# Reshaping a minibinder for an Aeropyrum Mrr domain protein

The binder covers an exposed strand near the end of the target chain and an adjoining helical surface, where nonpolar patches lie among lysines and arginines. The target is a type IV restriction endonuclease Mrr domain-containing protein from Aeropyrum.

Target sequence: MATAREAFEAKKLAARYGVVGKVAAGYRMAGYEVEVVDGSPEATANFKAWRRGESLVVRVYMKSGRVPVSVVEELASASGGSKPVLVLYGSGPKLTSEVLEKARELGVSIRRFRS

Starting minibinder, 75 residues: EEEEYYEEIDLGDMYRRAFLRMYEEIKELIENGNKKQARRYLKELISMLPLFKDYPDYYKELVKMVIELIKLLKQ

The two are predicted to dock like this:
Amino acid sequence: MATAREAFEAKKLAARYGVVGKVAAGYRMAGYEVEVVDGSPEATANFKAWRRGESLVVRVYMKSGRVPVSVVEELASASGGSKPVLVLYGSGPKLTSEVLEKARELGVSIRRFRS
Amino acid sequence: EEEEYYEEIDLGDMYRRAFLRMYEEIKELIENGNKKQARRYLKELISMLPLFKDYPDYYKELVKMVIELIKLLKQ
Repeated sequence: MATAREAFEAKKLAARYGVVGKVAAGYRMAGYEVEVVDGSPEATANFKAWRRGESLVVRVYMKSGRVPVSVVEELASASGGSKPVLVLYGSGPKLTSEVLEKARELGVSIRRFRS
Repeated sequence: EEEEYYEEIDLGDMYRRAFLRMYEEIKELIENGNKKQARRYLKELISMLPLFKDYPDYYKELVKMVIELIKLLKQ
């Protein structure tokens, strides 16, 4: 549930880290604690998000075109026991069956955020 | 074991739902006579409006709700 502190922190995230920050703000507003690890759009993992009983490592991917399998593989390797989540921002990133199968194999969740 | 589908998420609606939760909390504070705290939360609610820069229909809806709260606090 959102509070004044969550709203303030979400606004700061969205202002500072571009699209990564906008996605992270969404998790903050959903009640997750959030820590941006690497705000670069090319980082293997961008932020951690956690709440009671749940710990996520999130990569935000926004390049148009086919998502490379390495994006999924590198995110899984970087998750360190947390649940890896690949966020596709907008309609540009395209999923292939190879990527979907690799994500299933490695336990990577995929979510597309419309904007 | 079934087909796995990725989820589609409306980021603007994600923000909007959080805004609405704060709106309801502020209404409860007003109804309980705690106008001082309601005004503090209203300032934070207003500060969320820039998050809706890219969602003009949501923005218009939520501004109307802020105006309602301001009117309630003047009574």

All structures and binding changes here come from computational prediction rather than measurement.

Each trial modifies the template, the best design so far, and only trials that improve on it are carried forward. Target residues are marked as such; all others belong to the binder.

## Trial 1

Problem: Assume E1D+M14Y+E44M is introduced. Is binding predicted to drop?

Solution: Yes, it is predicted to drop. In the first helix, Y14 covers target G26 and F113 as methionine does. M44, in the second, adds contact with target A7, while position 1 stays free. These contacts do not explain the decline.

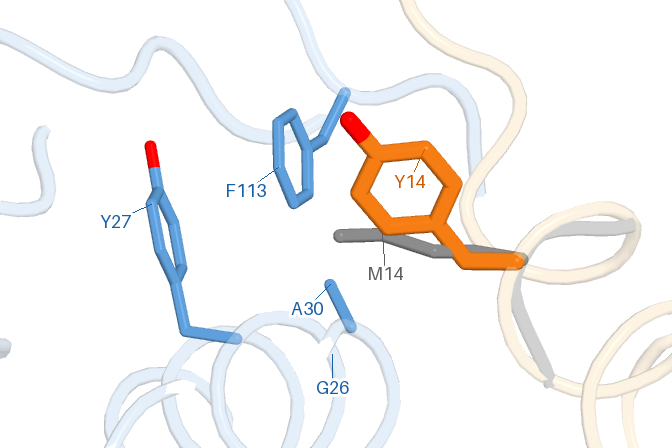
M14Y, with the old side chain gray, the new one orange, and target G26, Y27, A30 and F113 blue. In every panel, a dashed line is a polar contact in that particular model; the text counts only contacts that most of the models share.

## Trial 2

Problem: Does E7I+Y55H reduce predicted affinity?

Solution: No, predicted affinity stays about the same. On the binder's strand, I7 trades a salt bridge with target R111 for packing but keeps its backbone hydrogen bonds, suggesting that the charge is dispensable. Loop residue 55 still meets target S115.

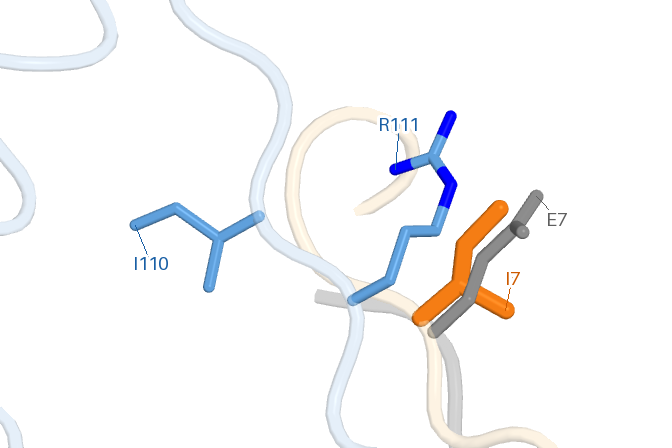
E7I beside target I110 and R111.

## Trial 3

Problem: Characterise the predicted outcome of E1N+I9S+E44F.

Solution: Essentially unchanged predicted binding. S9 preserves the strand pairing and hydrogen-bonds to target R111. F44 leaves target A4 for target A7, F8 and K11, and N1 stays free. New contacts need not bring a net gain.

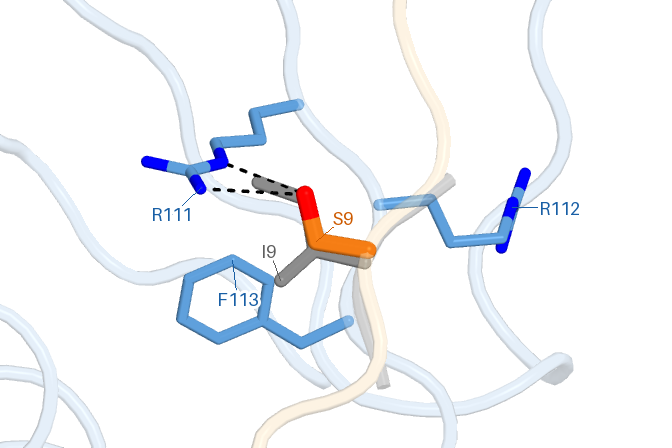
I9S with target R111, R112 and F113.

## Trial 4

Problem: Suppose E3N+Y6V is introduced. Is binding expected to fall?

Solution: No, it is expected to rise, and this becomes the template. In the opening loop, the smaller V6 keeps target I110 but releases target L95 and R112. N3 makes no lasting contact. Neighbouring Y5 gains hydrogen bonds to the backbone of target A103 and V108, so the loop may settle more favorably.

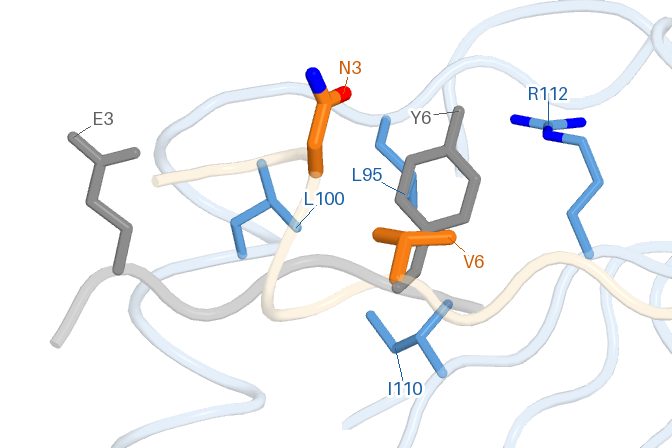
Y6V+E3N with target L95, L100, I110 and R112.

## Trial 5

Problem: Does E7Q+I9V+M48L lower modelled affinity?

Solution: No, it raises modelled affinity, and all three substitutions are kept. Q7 replaces the salt bridge to target R111 with a hydrogen bond and packing. V9 retains isoleucine's contacts; both are branched residues suited to strands. In the second helix, L48 adds target K11, while N3 now reaches target L100. No single substitution can be credited.

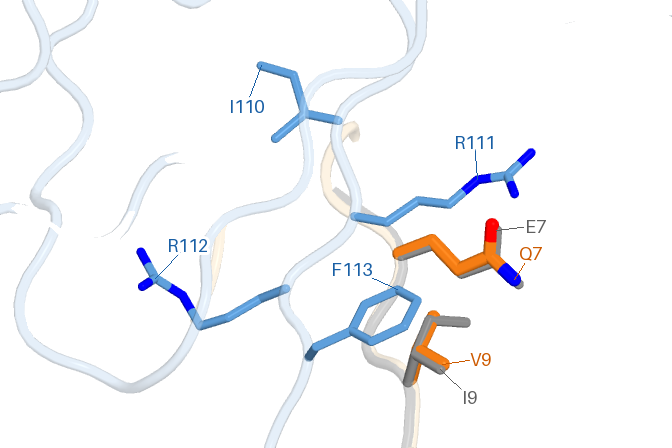
I9V+E7Q along target I110 through F113.

## Trial 6

Problem: Describe the predicted outcome of Y5E+R40F+M65N.

Solution: Roughly unchanged predicted binding. E5 loses tyrosine's hydrogen bonds and only grazes target R104 and I110. Helical positions 40 and 65 remain off the interface. V6 picks up target L95, though whether that compensates is unclear.

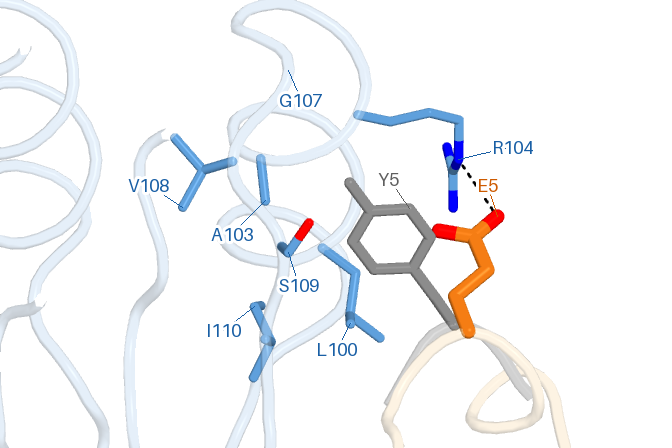
Y5E near target A103, R104, V108 and I110.

## Trial 7

Problem: Assume V6M+M14R+R21A is introduced. Is binding predicted to weaken?

Solution: Yes, it is predicted to weaken sharply. R14 loses methionine's contact with target F113. A21, also in the first helix, gives up a salt bridge to target E6 and a hydrogen bond to the backbone of target M29. M6 shifts from target I110 to target L95 and R112. Loosening that helix is a plausible cause.

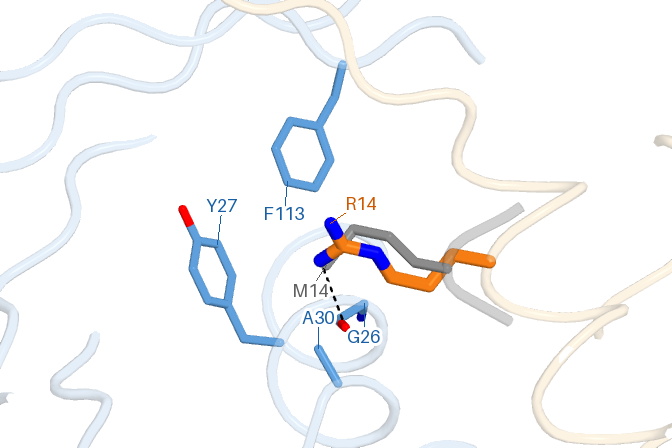
M14R among target G26, Y27, A30 and F113.

## Trial 8

Problem: Does E8G+E25D+Y41W reduce computed affinity?

Solution: No, computed affinity is about level. Helical residues D25 and W41 still touch target M1 but lose their hydrogen bonds to target T3 and M1, respectively, so those bonds seem expendable here. Strand position 8 remains marginal.

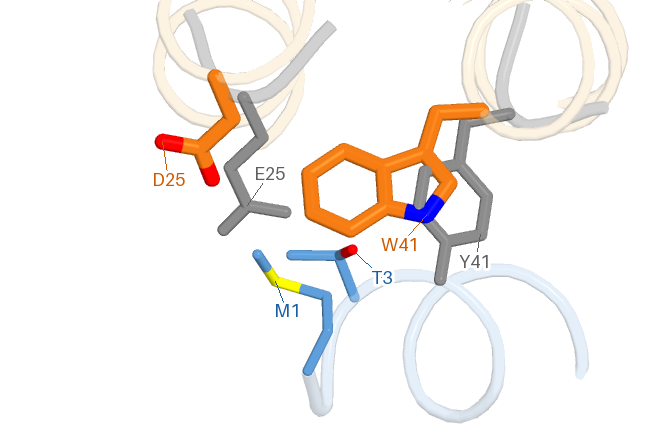
E25D+Y41W beside target M1 and T3.

## Trial 9

Problem: Characterise the predicted outcome of Y5E+E44Y.

Solution: Impaired predicted binding. E5 abandons tyrosine's site around target A103, and Y44 loses the salt bridge to target K11 without finding another partner. Trial 6 tolerates similar losses, so the cause is uncertain.

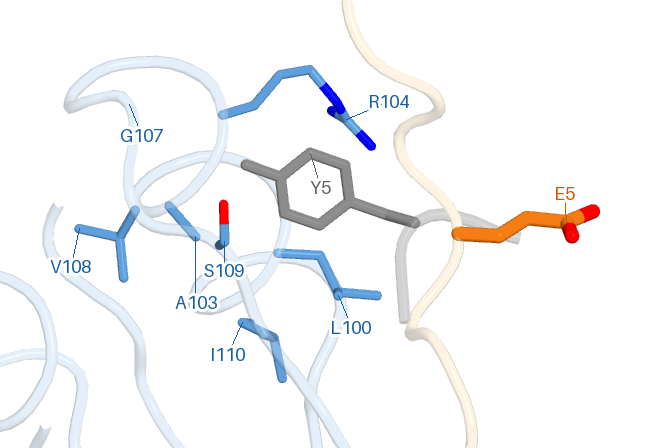
Y5E with target A103, R104, V108 and I110.

## Trial 10

Problem: Suppose D10S+Y41E is introduced. Is binding expected to drop?

Solution: Yes, a drop is expected. E41 loses tyrosine's packing and hydrogen bond with target M1, and E44 and L48 disengage from target K11. Strand position 10 brushes target R114 either way. The second helix may sit less securely.

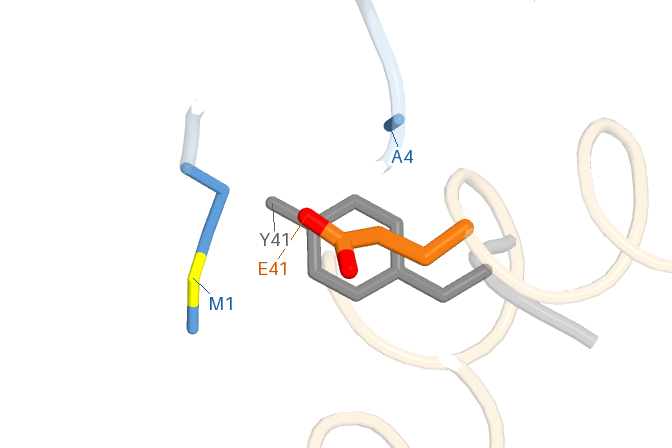
Y41E near target M1 and A4.

## Trial 11

Problem: Does E8D+E25M lower predicted affinity?

Solution: No, it leaves predicted affinity much as it is. D8 gains a salt bridge to target R114, while M25 loses target M1 and the hydrogen bond to target T3. Gain and loss may cancel.

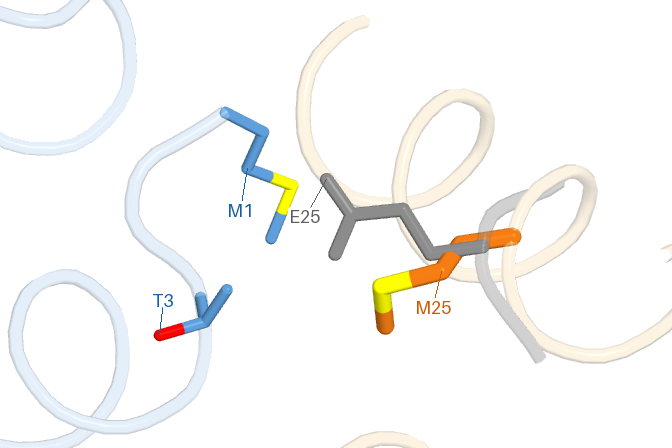
E25M beside target M1 and T3.

## Trial 12

Problem: Describe the modelled outcome of M22V+D54E.

Solution: Weaker modelled binding. In the first helix, the shorter V22 keeps target T3 but misses target A7, and E44 and L48 lose target K11. Loop residue E54 preserves the salt bridge to target K22. Poorer helical packing may be responsible.

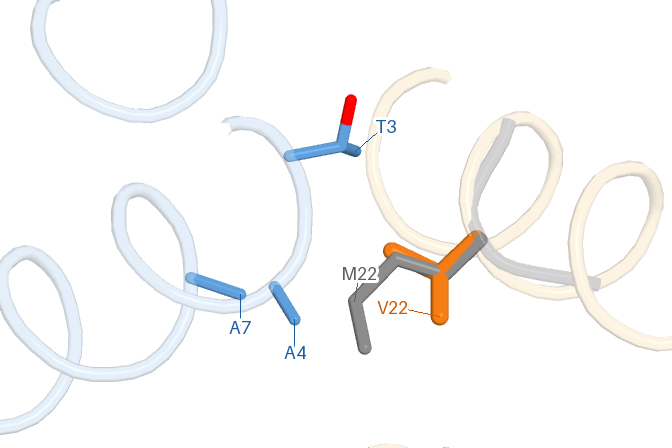
M22V with target T3, A4 and A7.

## Trial 13

Problem: Assume V9E+L11S+S47D is introduced. Is binding predicted to fall?

Solution: Yes, it is predicted to fall steeply, with no reliable bound arrangement to inspect. In the template, V9 and first-helix L11 lie against target F113, and second-helix S47 hydrogen-bonds to target K11. Trial 3 tolerates serine at 9, so a charge there or the loss of leucine is more suspect than polarity at 9 alone. D47 may also contribute.

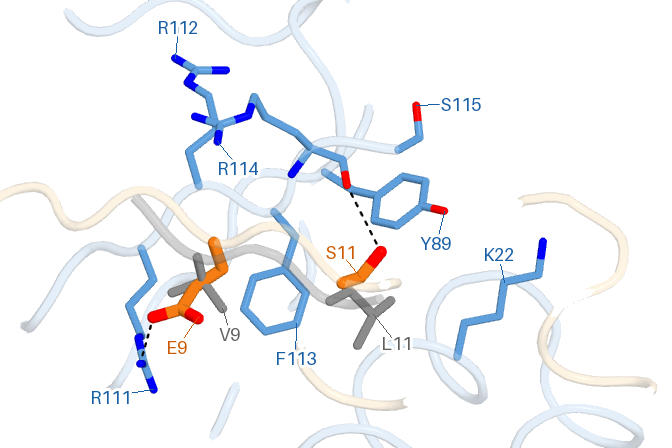
V9E+L11S with target K22, R111, F113 and R114.

## Trial 14

Problem: Does A18G+Y41N+E44Y reduce predicted affinity?

Solution: No, it raises predicted affinity, giving a new template. G18 replaces alanine's packing against target M29 with a backbone hydrogen bond, perhaps because removing the methyl lets the first helix approach. Position 41 moves from target M1 to target T3, and Y44 exchanges the bridge to target K11 for contact with target A4. E44Y also appears in trial 9, so the accompanying substitutions evidently matter.

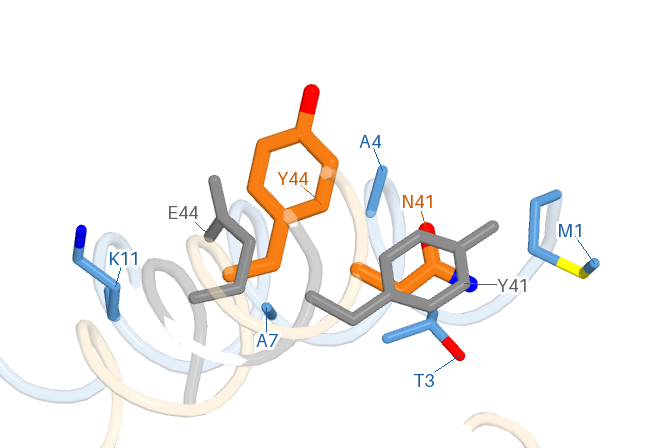
E44Y+Y41N with target M1, T3, A4 and K11.

## Trial 15

Problem: Characterise the computed outcome of E2G+L11Y+E25Y.

Solution: Greatly impaired computed binding. Y11 reaches target Y89 but loses target K22 and the backbone hydrogen bond to target R114, suggesting that its ring fits poorly. In the loop, G2 forfeits a salt bridge to target R112, while Y25 swaps a hydrogen bond to target T3 for contact with target M1.

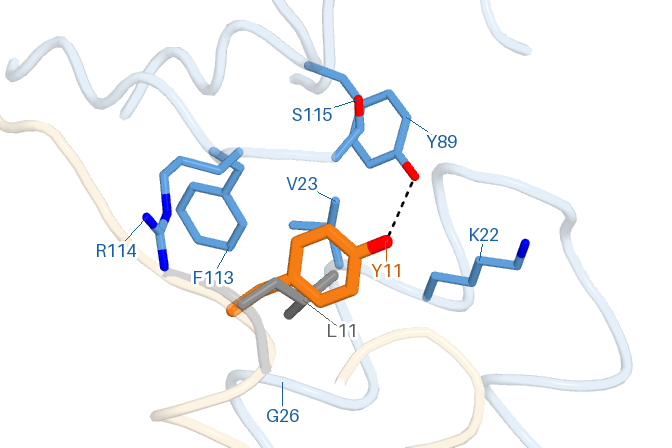
L11Y among target K22, Y89, F113 and R114.

## Trial 16

Problem: Suppose M14K+S47H+L51Y is introduced. Is binding predicted to drop?

Solution: Yes, the predicted drop is large. K14 loses target Y27 and, like R14 earlier, brings charge to a site that probably prefers nonpolar groups. In the second helix, H47 loses serine's hydrogen bond to target K11, and Y51 leaves target M29 for that lysine. The backbone bond from G18 also disappears.

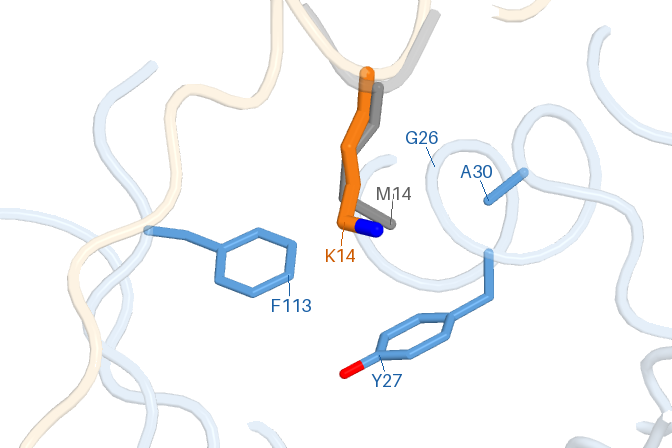
M14K beside target G26, Y27, A30 and F113.

## Trial 17

Problem: Does Q7W+D10W+M22Y lower modelled affinity?

Solution: Yes, it lowers modelled affinity. W10 rests against target R114, and Y22 adds target A7, target M29 and a hydrogen bond to target E6. However, hydrogen bonds from positions 7, 18 and 47 to target R111, M29 and K11, respectively, vanish. The bulky rings may disturb the close fit.

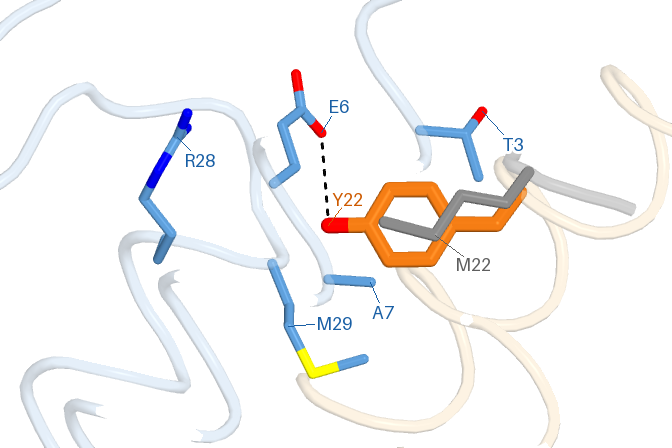
M22Y with target T3, E6, A7 and M29.

## What the target wants

The best design comes from trial 14 and carries E3N+Y6V+E7Q+I9V+A18G+Y41N+E44Y+M48L. It is predicted to bind far better than the start, with a confidently modelled interface.

Final sequence: EENEYVQEVDLGDMYRRGFLRMYEEIKELIENGNKKQARRNLKYLISLLPLFKDYPDYYKELVKMVIELIKLLKQ

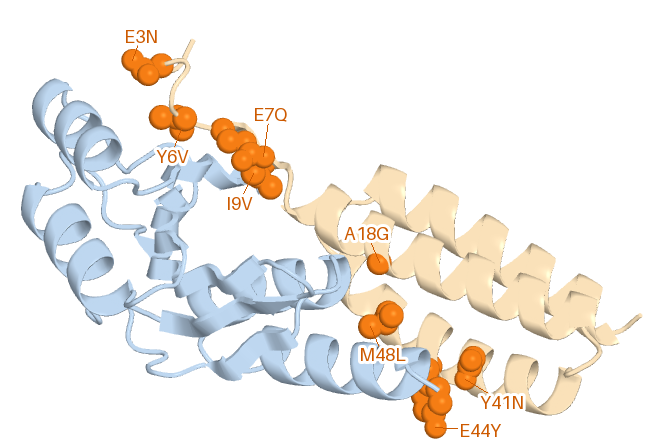
The final complex, with the target pale blue, the binder pale orange and side chains that differ from the start as orange spheres.

The predictions favor a binder strand whose positions 7 and 9 pair with the backbone of target I110, R112 and R114. Glutamine and valine serve there, though other side chains are tolerated. Nonpolar V9, L11 and M14 gather around target F113, while Y5 and a compact V6 cover target I110.

On the helical surface, they favor Y15, tiny G18 and aliphatic L48 and L51 around target M29. R21 supplies a positive charge for target E6, M22 a flexible nonpolar chain against target T3, and S47 a small hydrogen-bonding partner for target K11. N41 and Y44 meet target T3 and A4.

They argue against charge at 9 or 14, serine at 11, tyrosine at 11 or 14, alanine at 21, and valine or tyrosine at 22. Each appears only alongside other substitutions, so these individual preferences remain inferences.